An arginine stands out at this site, its positive charge sharing a surface with a tryptophan, methionines and a leucine-rich loop. The target is a ubiquitin-like domain-containing protein from Eubacteriales, possibly just one domain of it, and the binder is a nanobody. Every structure and outcome here comes from computation, with nothing measured.

Target sequence: MIQVWVPGLGREFEFVLPDSMRIHQLVKLMAKILMEEYPESNAQSQELRLVEKQTLLALHPRNTVAESGMADGKEYMLM

Starting nanobody: EVQLVESGGGLVQPGGSLRLSCAASGRTSSILVVGWFRQAPGQEREFVALIMWSSGVTDYSDSAKGRFTISRDNAKNTVYLQMNSLKPEDTGVYFCAAETDSDSQAPYWGQGTQVTVSS

Residues are numbered sequentially along each chain, without an antibody numbering scheme. The target's strands supply W5, R49, V51, M77 and M79, and its loops supply P7, G8 and the stretch from K53 to H60. Replacements are always in the nanobody, whose binding loops are CDR1, CDR2 and CDR3. Each variant is built on and compared with the reference, the best design so far.

Problem: M52 in CDR2 rests against the target's P7, M77 and M79. Is complex formation predicted to be favoured or disfavoured by M52I?

Solution: Favoured, and this variant becomes the reference. I52 lies against the target's W5 and P7, leaving the methionines. Elsewhere, the binder's E99 reaches target V51 and its Q105 gains a backbone hydrogen bond with target A58, while its L32 loses target R49. A shorter, branched side chain may let the nanobody settle more snugly.

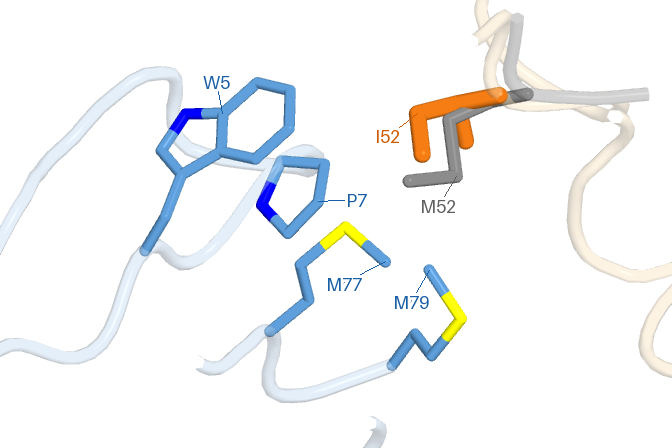
M52I (old side chain gray, new orange) beside the target's W5, P7, M77 and M79 (blue). The close-ups each come from a single predicted structure, whose polar contacts are dashed; the text follows the consensus of the predictions, so the two can differ.

Problem: V33 in CDR1 touches the target's L56 and M79. Q105 in CDR3 lies against target A58 and H60, pairing backbones with A58. Would V33F/Q105I be expected to bind less well than the reference?

Solution: Yes, much weaker binding is predicted, and the model cannot place the nanobody reliably. Phenylalanine may overfill the valine's space, though the two replacements cannot be judged separately.

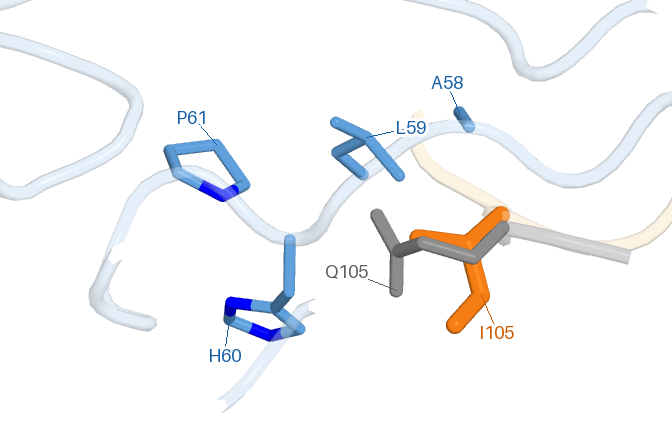
Q105I beside the target's A58, L59, H60 and P61.

Problem: S102 in CDR3 makes a backbone hydrogen bond to the target's R49. Should I expect S102W to leave binding intact, or change it?

Solution: Expect a change for the worse. W102 only grazes that arginine, and the binder's E99 and Q105 lose their packing on target V51 and A58, respectively. The large ring probably displaces CDR3 while adding little contact of its own.

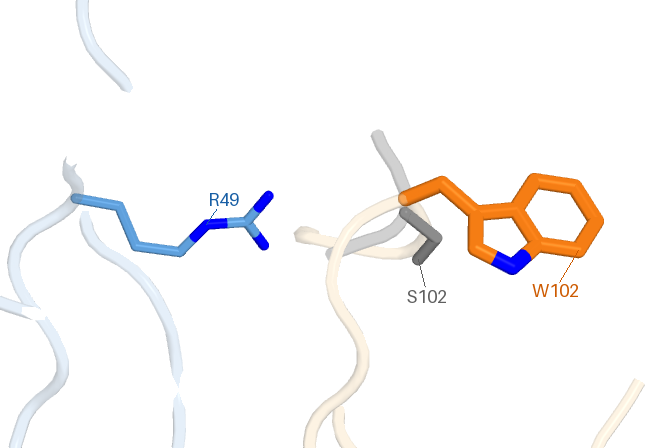
S102W beside the target's R49.

Problem: T58 in CDR2 just brushes the target's W5. How does T58I change predicted affinity?

Solution: It probably leaves it unchanged, and the reference stays. I58 has no lasting contact with the target, so its extra hydrophobic surface apparently goes unused.

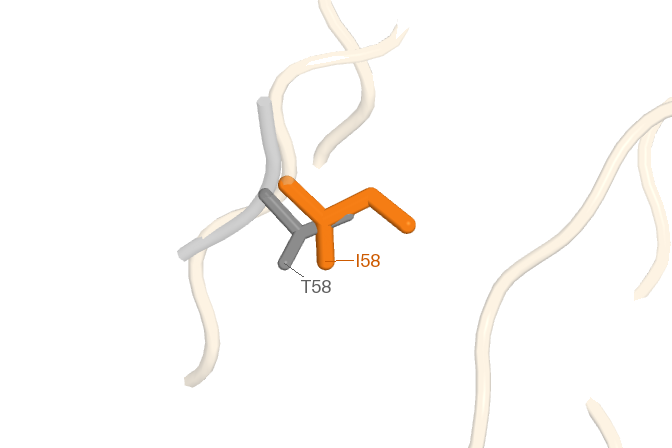
T58I, with no target residue near enough to draw.

Problem: In CDR3, D101 makes a backbone hydrogen bond to the target's R49, and P107 sits against target L56 and L57. Does D101Y/P107W show enhanced predicted affinity over the reference?

Solution: No, greatly diminished, with no dependable binding arrangement. Adding two large rings while removing a rigid proline may distort the loop, and either replacement could be responsible.

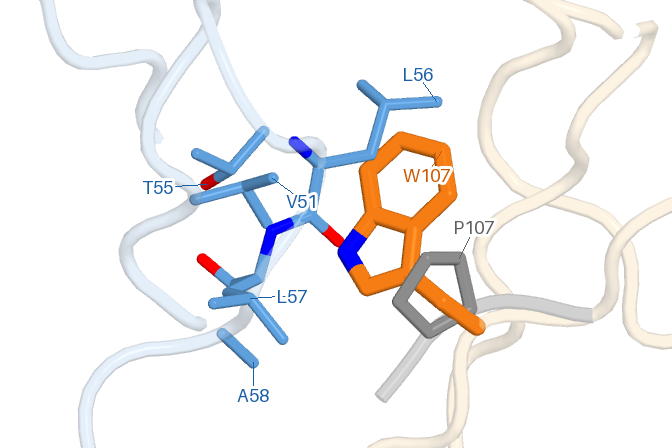
P107W, overlaid on the earlier design's pose, beside the target's V51, T55, L56, L57 and A58.

Problem: A106 in CDR3 lightly touches the target's L57. True or false: A106W would outperform the reference in predicted binding.

Solution: False, it would underperform badly. No trustworthy complex emerges. A nearby leucine does not guarantee room for a tryptophan, which is plausibly too bulky here.

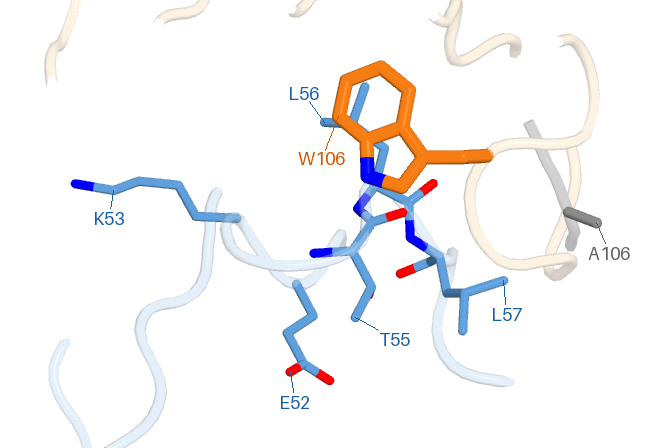
A106W, overlaid on the earlier design's pose, beside the target's E52, K53, T55, L56 and L57.

Problem: The binder's V33 contacts target L56 and M79, and its P107 contacts target L56 and L57. Is complex formation predicted to be favoured or disfavoured by V33P/P107R?

Solution: Disfavoured. Both positions keep their partners, and R107 adds packing and a hydrogen bond to the backbone of target T55. However, the binder's D101 and S102 lose their hydrogen bonds to target R49, and its Q105 loses the one to target A58. Adding one proline and removing another may reshape the loops at a cost greater than the local gain.

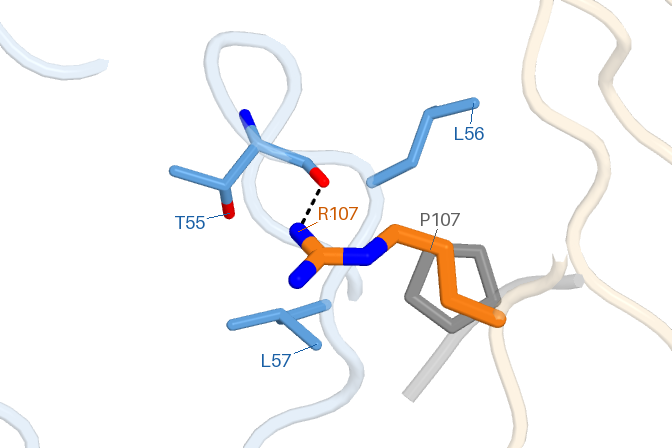
P107R beside the target's T55, L56 and L57.

Problem: In CDR2, L50 nestles against the target's W5, K53 and M77, while V57 rests on W5 and T58 skims it. S104 in CDR3 skims target R49. Would L50Q/V57A/T58S/S104R be expected to bind less well than the reference?

Solution: Yes, far weaker binding is predicted, and the nanobody's placement becomes uncertain. Loss of hydrophobic cover over the target's W5 is one possible cause, and another is the positive charge brought near its R49.

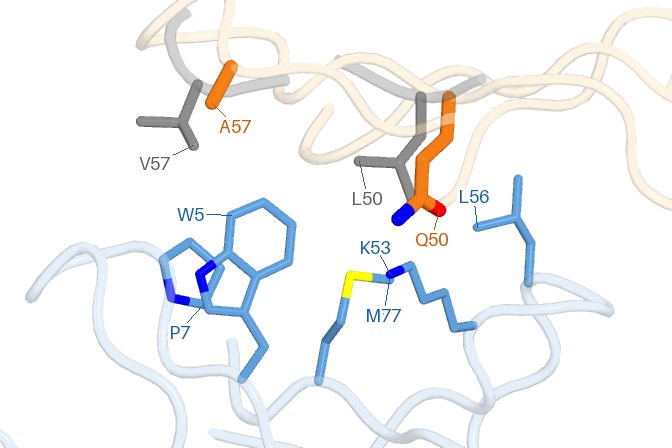
L50Q and V57A beside the target's W5, P7, K53, L56 and M77.

Problem: L32 in CDR1 leans on the target's M79. Should I expect L32Y to leave binding intact, or change it?

Solution: Expect it to worsen. Y32 lies against target R49 instead, and the binder's D101 and S102 lose their hydrogen bonds to that arginine. The ring seems to abandon a good hydrophobic partner and intrude on CDR3's contacts.

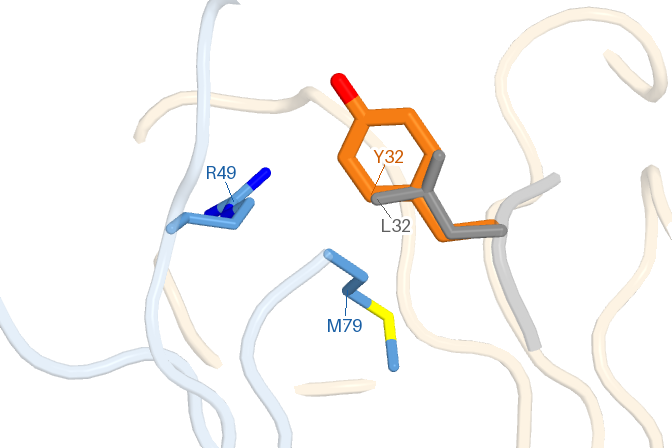
L32Y beside the target's R49 and M79.

Problem: The binder's V33 sits against target L56 and M79, and its S102 makes a backbone hydrogen bond to target R49. How does V33A/S102R change predicted affinity?

Solution: It probably lowers it. A33 scarcely reaches target M79, and R102 scarcely reaches target R49. Alanine likely leaves a gap, and the new arginine may be repelled, but their effects are not separated.

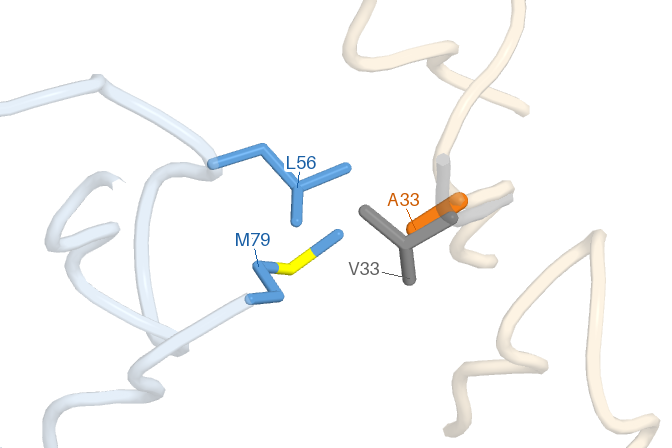
V33A beside the target's L56 and M79.

Problem: G35 in CDR1 is in faint contact with the target's L56. Does G35V show enhanced predicted affinity over the reference?

Solution: No, sharply diminished. V35 does press against that leucine, but the binder's V33 loses it, F37 loses target T55, and D101 loses its hydrogen bond to target R49. Glycine probably leaves room for the target's loop, which valine pushes away.

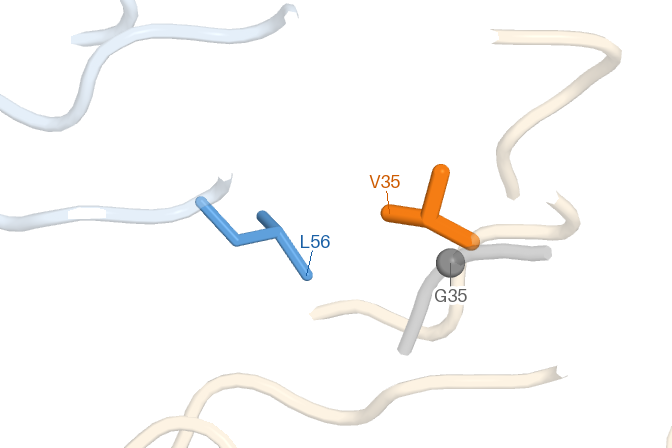
G35V beside the target's L56.

Problem: The binder's V57 rests on target W5. Its Q105 lies along target A58 and H60, pairing backbones with A58. True or false: V57Q/Q105L would outperform the reference in predicted binding.

Solution: True, and this variant becomes the reference. Both new residues keep the old contacts, while the binder's D59 stops packing on target W5. Leucine may suit the surface at target A58 and H60 better, but the contacts neither explain the gain nor show which replacement earns it.

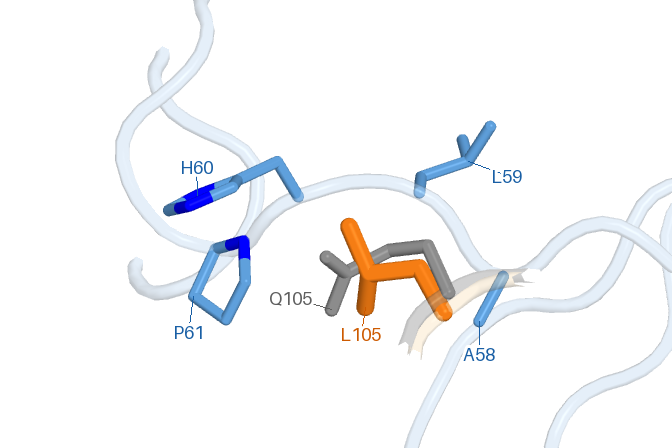
Q105L beside the target's A58, L59, H60 and P61.

Problem: The binder's V33 touches target L56 and M79, G35 grazes target L56, and I52 meets target W5 and P7. Its E99 forms a salt bridge with target R49 and touches V51. Is complex formation predicted to be favoured or disfavoured by V33E/G35M/I52Y/E99D?

Solution: Strongly disfavoured, with no reliable placement on the target. Burying a charge at position 33 and filling the space at 35 are both plausible causes, though neither is isolated.

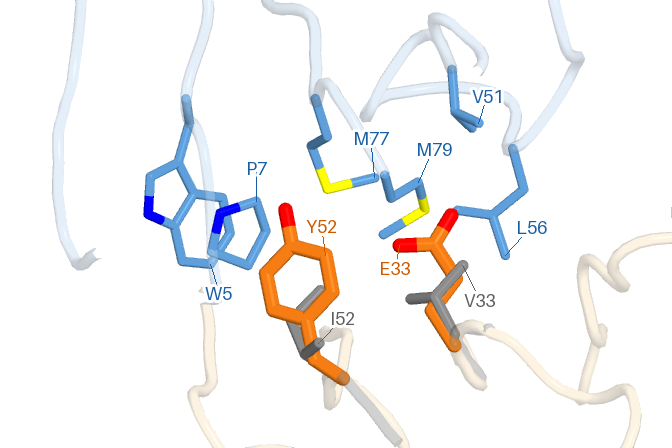
I52Y and V33E, overlaid on the earlier design's pose, beside the target's W5, P7, V51, L56, M77 and M79.

Problem: The binder's L32 contacts target M79, and its L50 contacts target W5, K53 and M77. Its D59 forms a salt bridge with target K53, near the like-charged E75, and its L105 lies along target A58 and H60. Would L32Y/L50K/D59N/L105S be expected to bind less well than the reference?

Solution: Yes, much weaker binding is expected, and no convincing complex forms in the model. L32Y already hurts alone. Placing a lysine near target K53 while removing that residue's acidic partner probably adds to the damage.

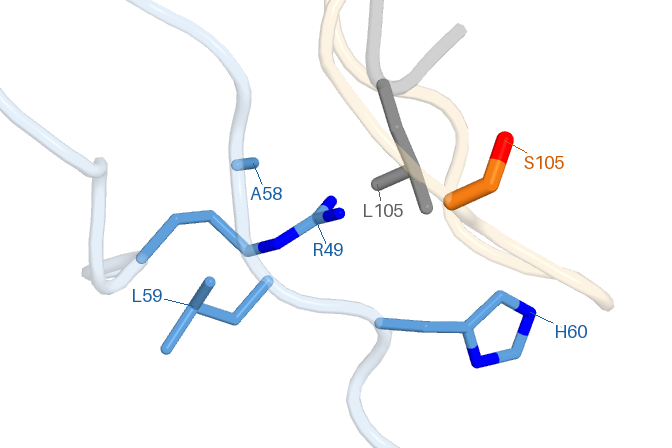
L105S beside the target's R49, A58, L59 and H60.

Problem: V34 in CDR1 brushes the target's L56, and the binder's L105 lies against target A58 and H60. Should I expect V34L/L105R to leave binding intact, or change it?

Solution: Expect a change for the worse. L34 makes no steady contact. R105 keeps the backbone pairing with target A58, reaches P61 and hydrogen-bonds to the L59 backbone, but trades H60 for the like-charged R49. The binder's F47 also loses target Q54. Repulsion may outweigh the new contacts, or L34 may disturb the nanobody's own packing.

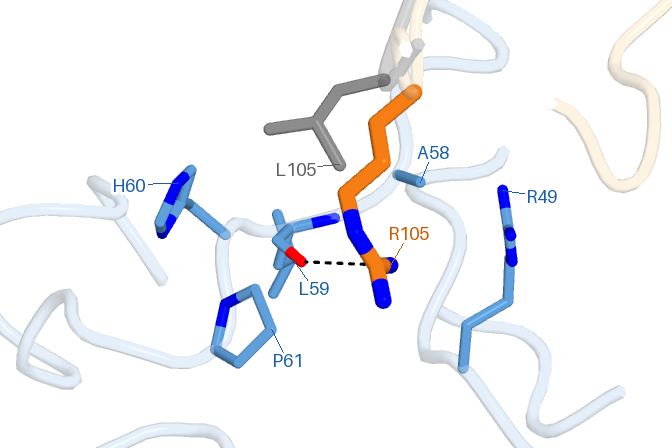
L105R beside the target's R49, A58, L59, H60 and P61.

Problem: The binder's L32 rests on target M79, and V34 grazes target L56. S55 in CDR2 has no regular partner, and T100 in CDR3 makes a backbone hydrogen bond to target R49. How does L32R/V34A/S55H/T100N change predicted affinity?

Solution: It probably lowers it. R32 keeps target M79 and hydrogen-bonds to its backbone, but sits near the positive R49. N100 preserves its bond, while A34 and H55 find no steady partner. The binder's I52 gains target M79, but F47 loses target Q54 and E99 loses target V51. Repulsion at position 32 is one possible cause among several.

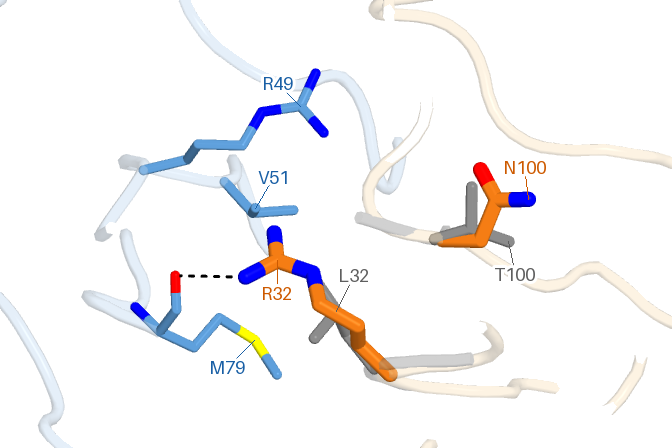
L32R and T100N beside the target's R49, V51 and M79.

Problem: The binder's L32 touches target M79, S55 is unpartnered, S104 skims target R49, and L105 lies along target A58 and H60. Does L32D/S55L/S104N/L105I show enhanced predicted affinity over the reference?

Solution: No, greatly diminished. D32 forms a salt bridge with target R49, L55 meets target P7, N104 brushes target A58, and I105 keeps the leucine's contacts. The binder's S102 loses its bond to target R49. The salt bridge may be poor compensation for lost packing on target M79, though the other replacements could share the blame.

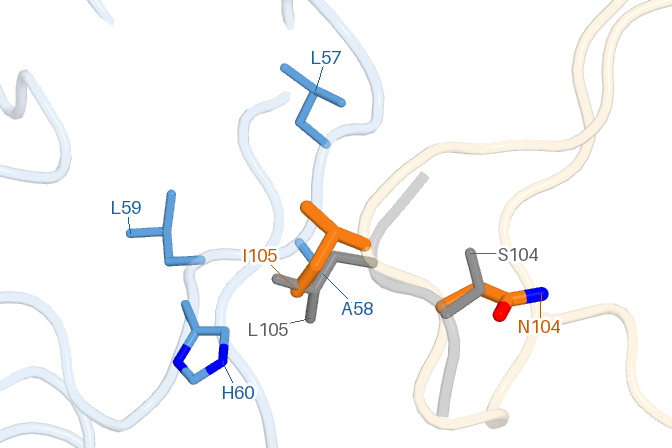
L105I and S104N beside the target's L57, A58, L59 and H60.

Problem: S54 in CDR2 has no steady partner. In CDR3, E99 forms a salt bridge with target R49 and touches V51, S102 makes a backbone hydrogen bond to R49, and A106 grazes target L57. True or false: S54R/E99K/S102T/A106E would outperform the reference in predicted binding.

Solution: True, and this variant becomes the reference. K99 lies against target V51 and A58, despite the like charge of R49, and E106 rests on target L57. R54 remains unpartnered, while T102 and T100 no longer hydrogen-bond to target R49. Better packing by the long side chains may outweigh the lost polar contacts, but this is tentative, and no single replacement can be credited.

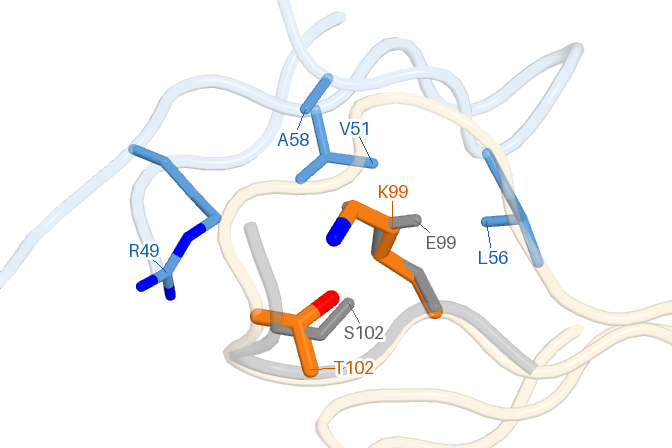
E99K and S102T beside the target's R49, V51, L56 and A58.

The best design overall carries M52I/S54R/V57Q/E99K/S102T/Q105L/A106E. It is predicted to bind far better than the starting nanobody, with a confidently modelled interface in which its Q57 also touches target P7 and hydrogen-bonds to the backbone of target G8.

Final nanobody: EVQLVESGGGLVQPGGSLRLSCAASGRTSSILVVGWFRQAPGQEREFVALIIWRSGQTDYSDSAKGRFTISRDNAKNTVYLQMNSLKPEDTGVYFCAAKTDTDSLEPYWGQGTQVTVSS

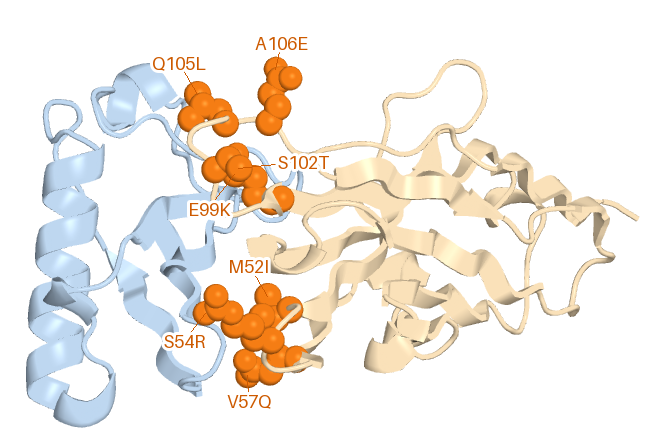
The whole final complex, target pale blue and binder pale orange, with side chains that differ from the start as orange spheres.

For this target, the predictions favour close packing by moderately sized side chains. The binder's aliphatic L32 and V33 cover target M79, while L50 and I52 cover the patch of target W5, P7 and M77, with Q57 alongside. The binder's V33, P107 and framework F37 surround target L56, where a glycine at binder position 35 appears to leave needed room. Framework F47 and the acidic D59 meet target K53.

In CDR3, the favoured design pairs the backbone of L105 with target A58 and lays the long K99 and E106 against target V51 and L57, respectively. It keeps D101's hydrogen bond to target R49, but a salt bridge to that arginine appears dispensable.

The predictions discourage large rings at binder positions 32, 102 and 106, and filling the space at 35. Less certainly, since those replacements come in groups, they discourage changing V33 or P107, making position 50 polar, and placing arginines near target R49. Above all, they favour new contacts that leave the neighbouring packing in place.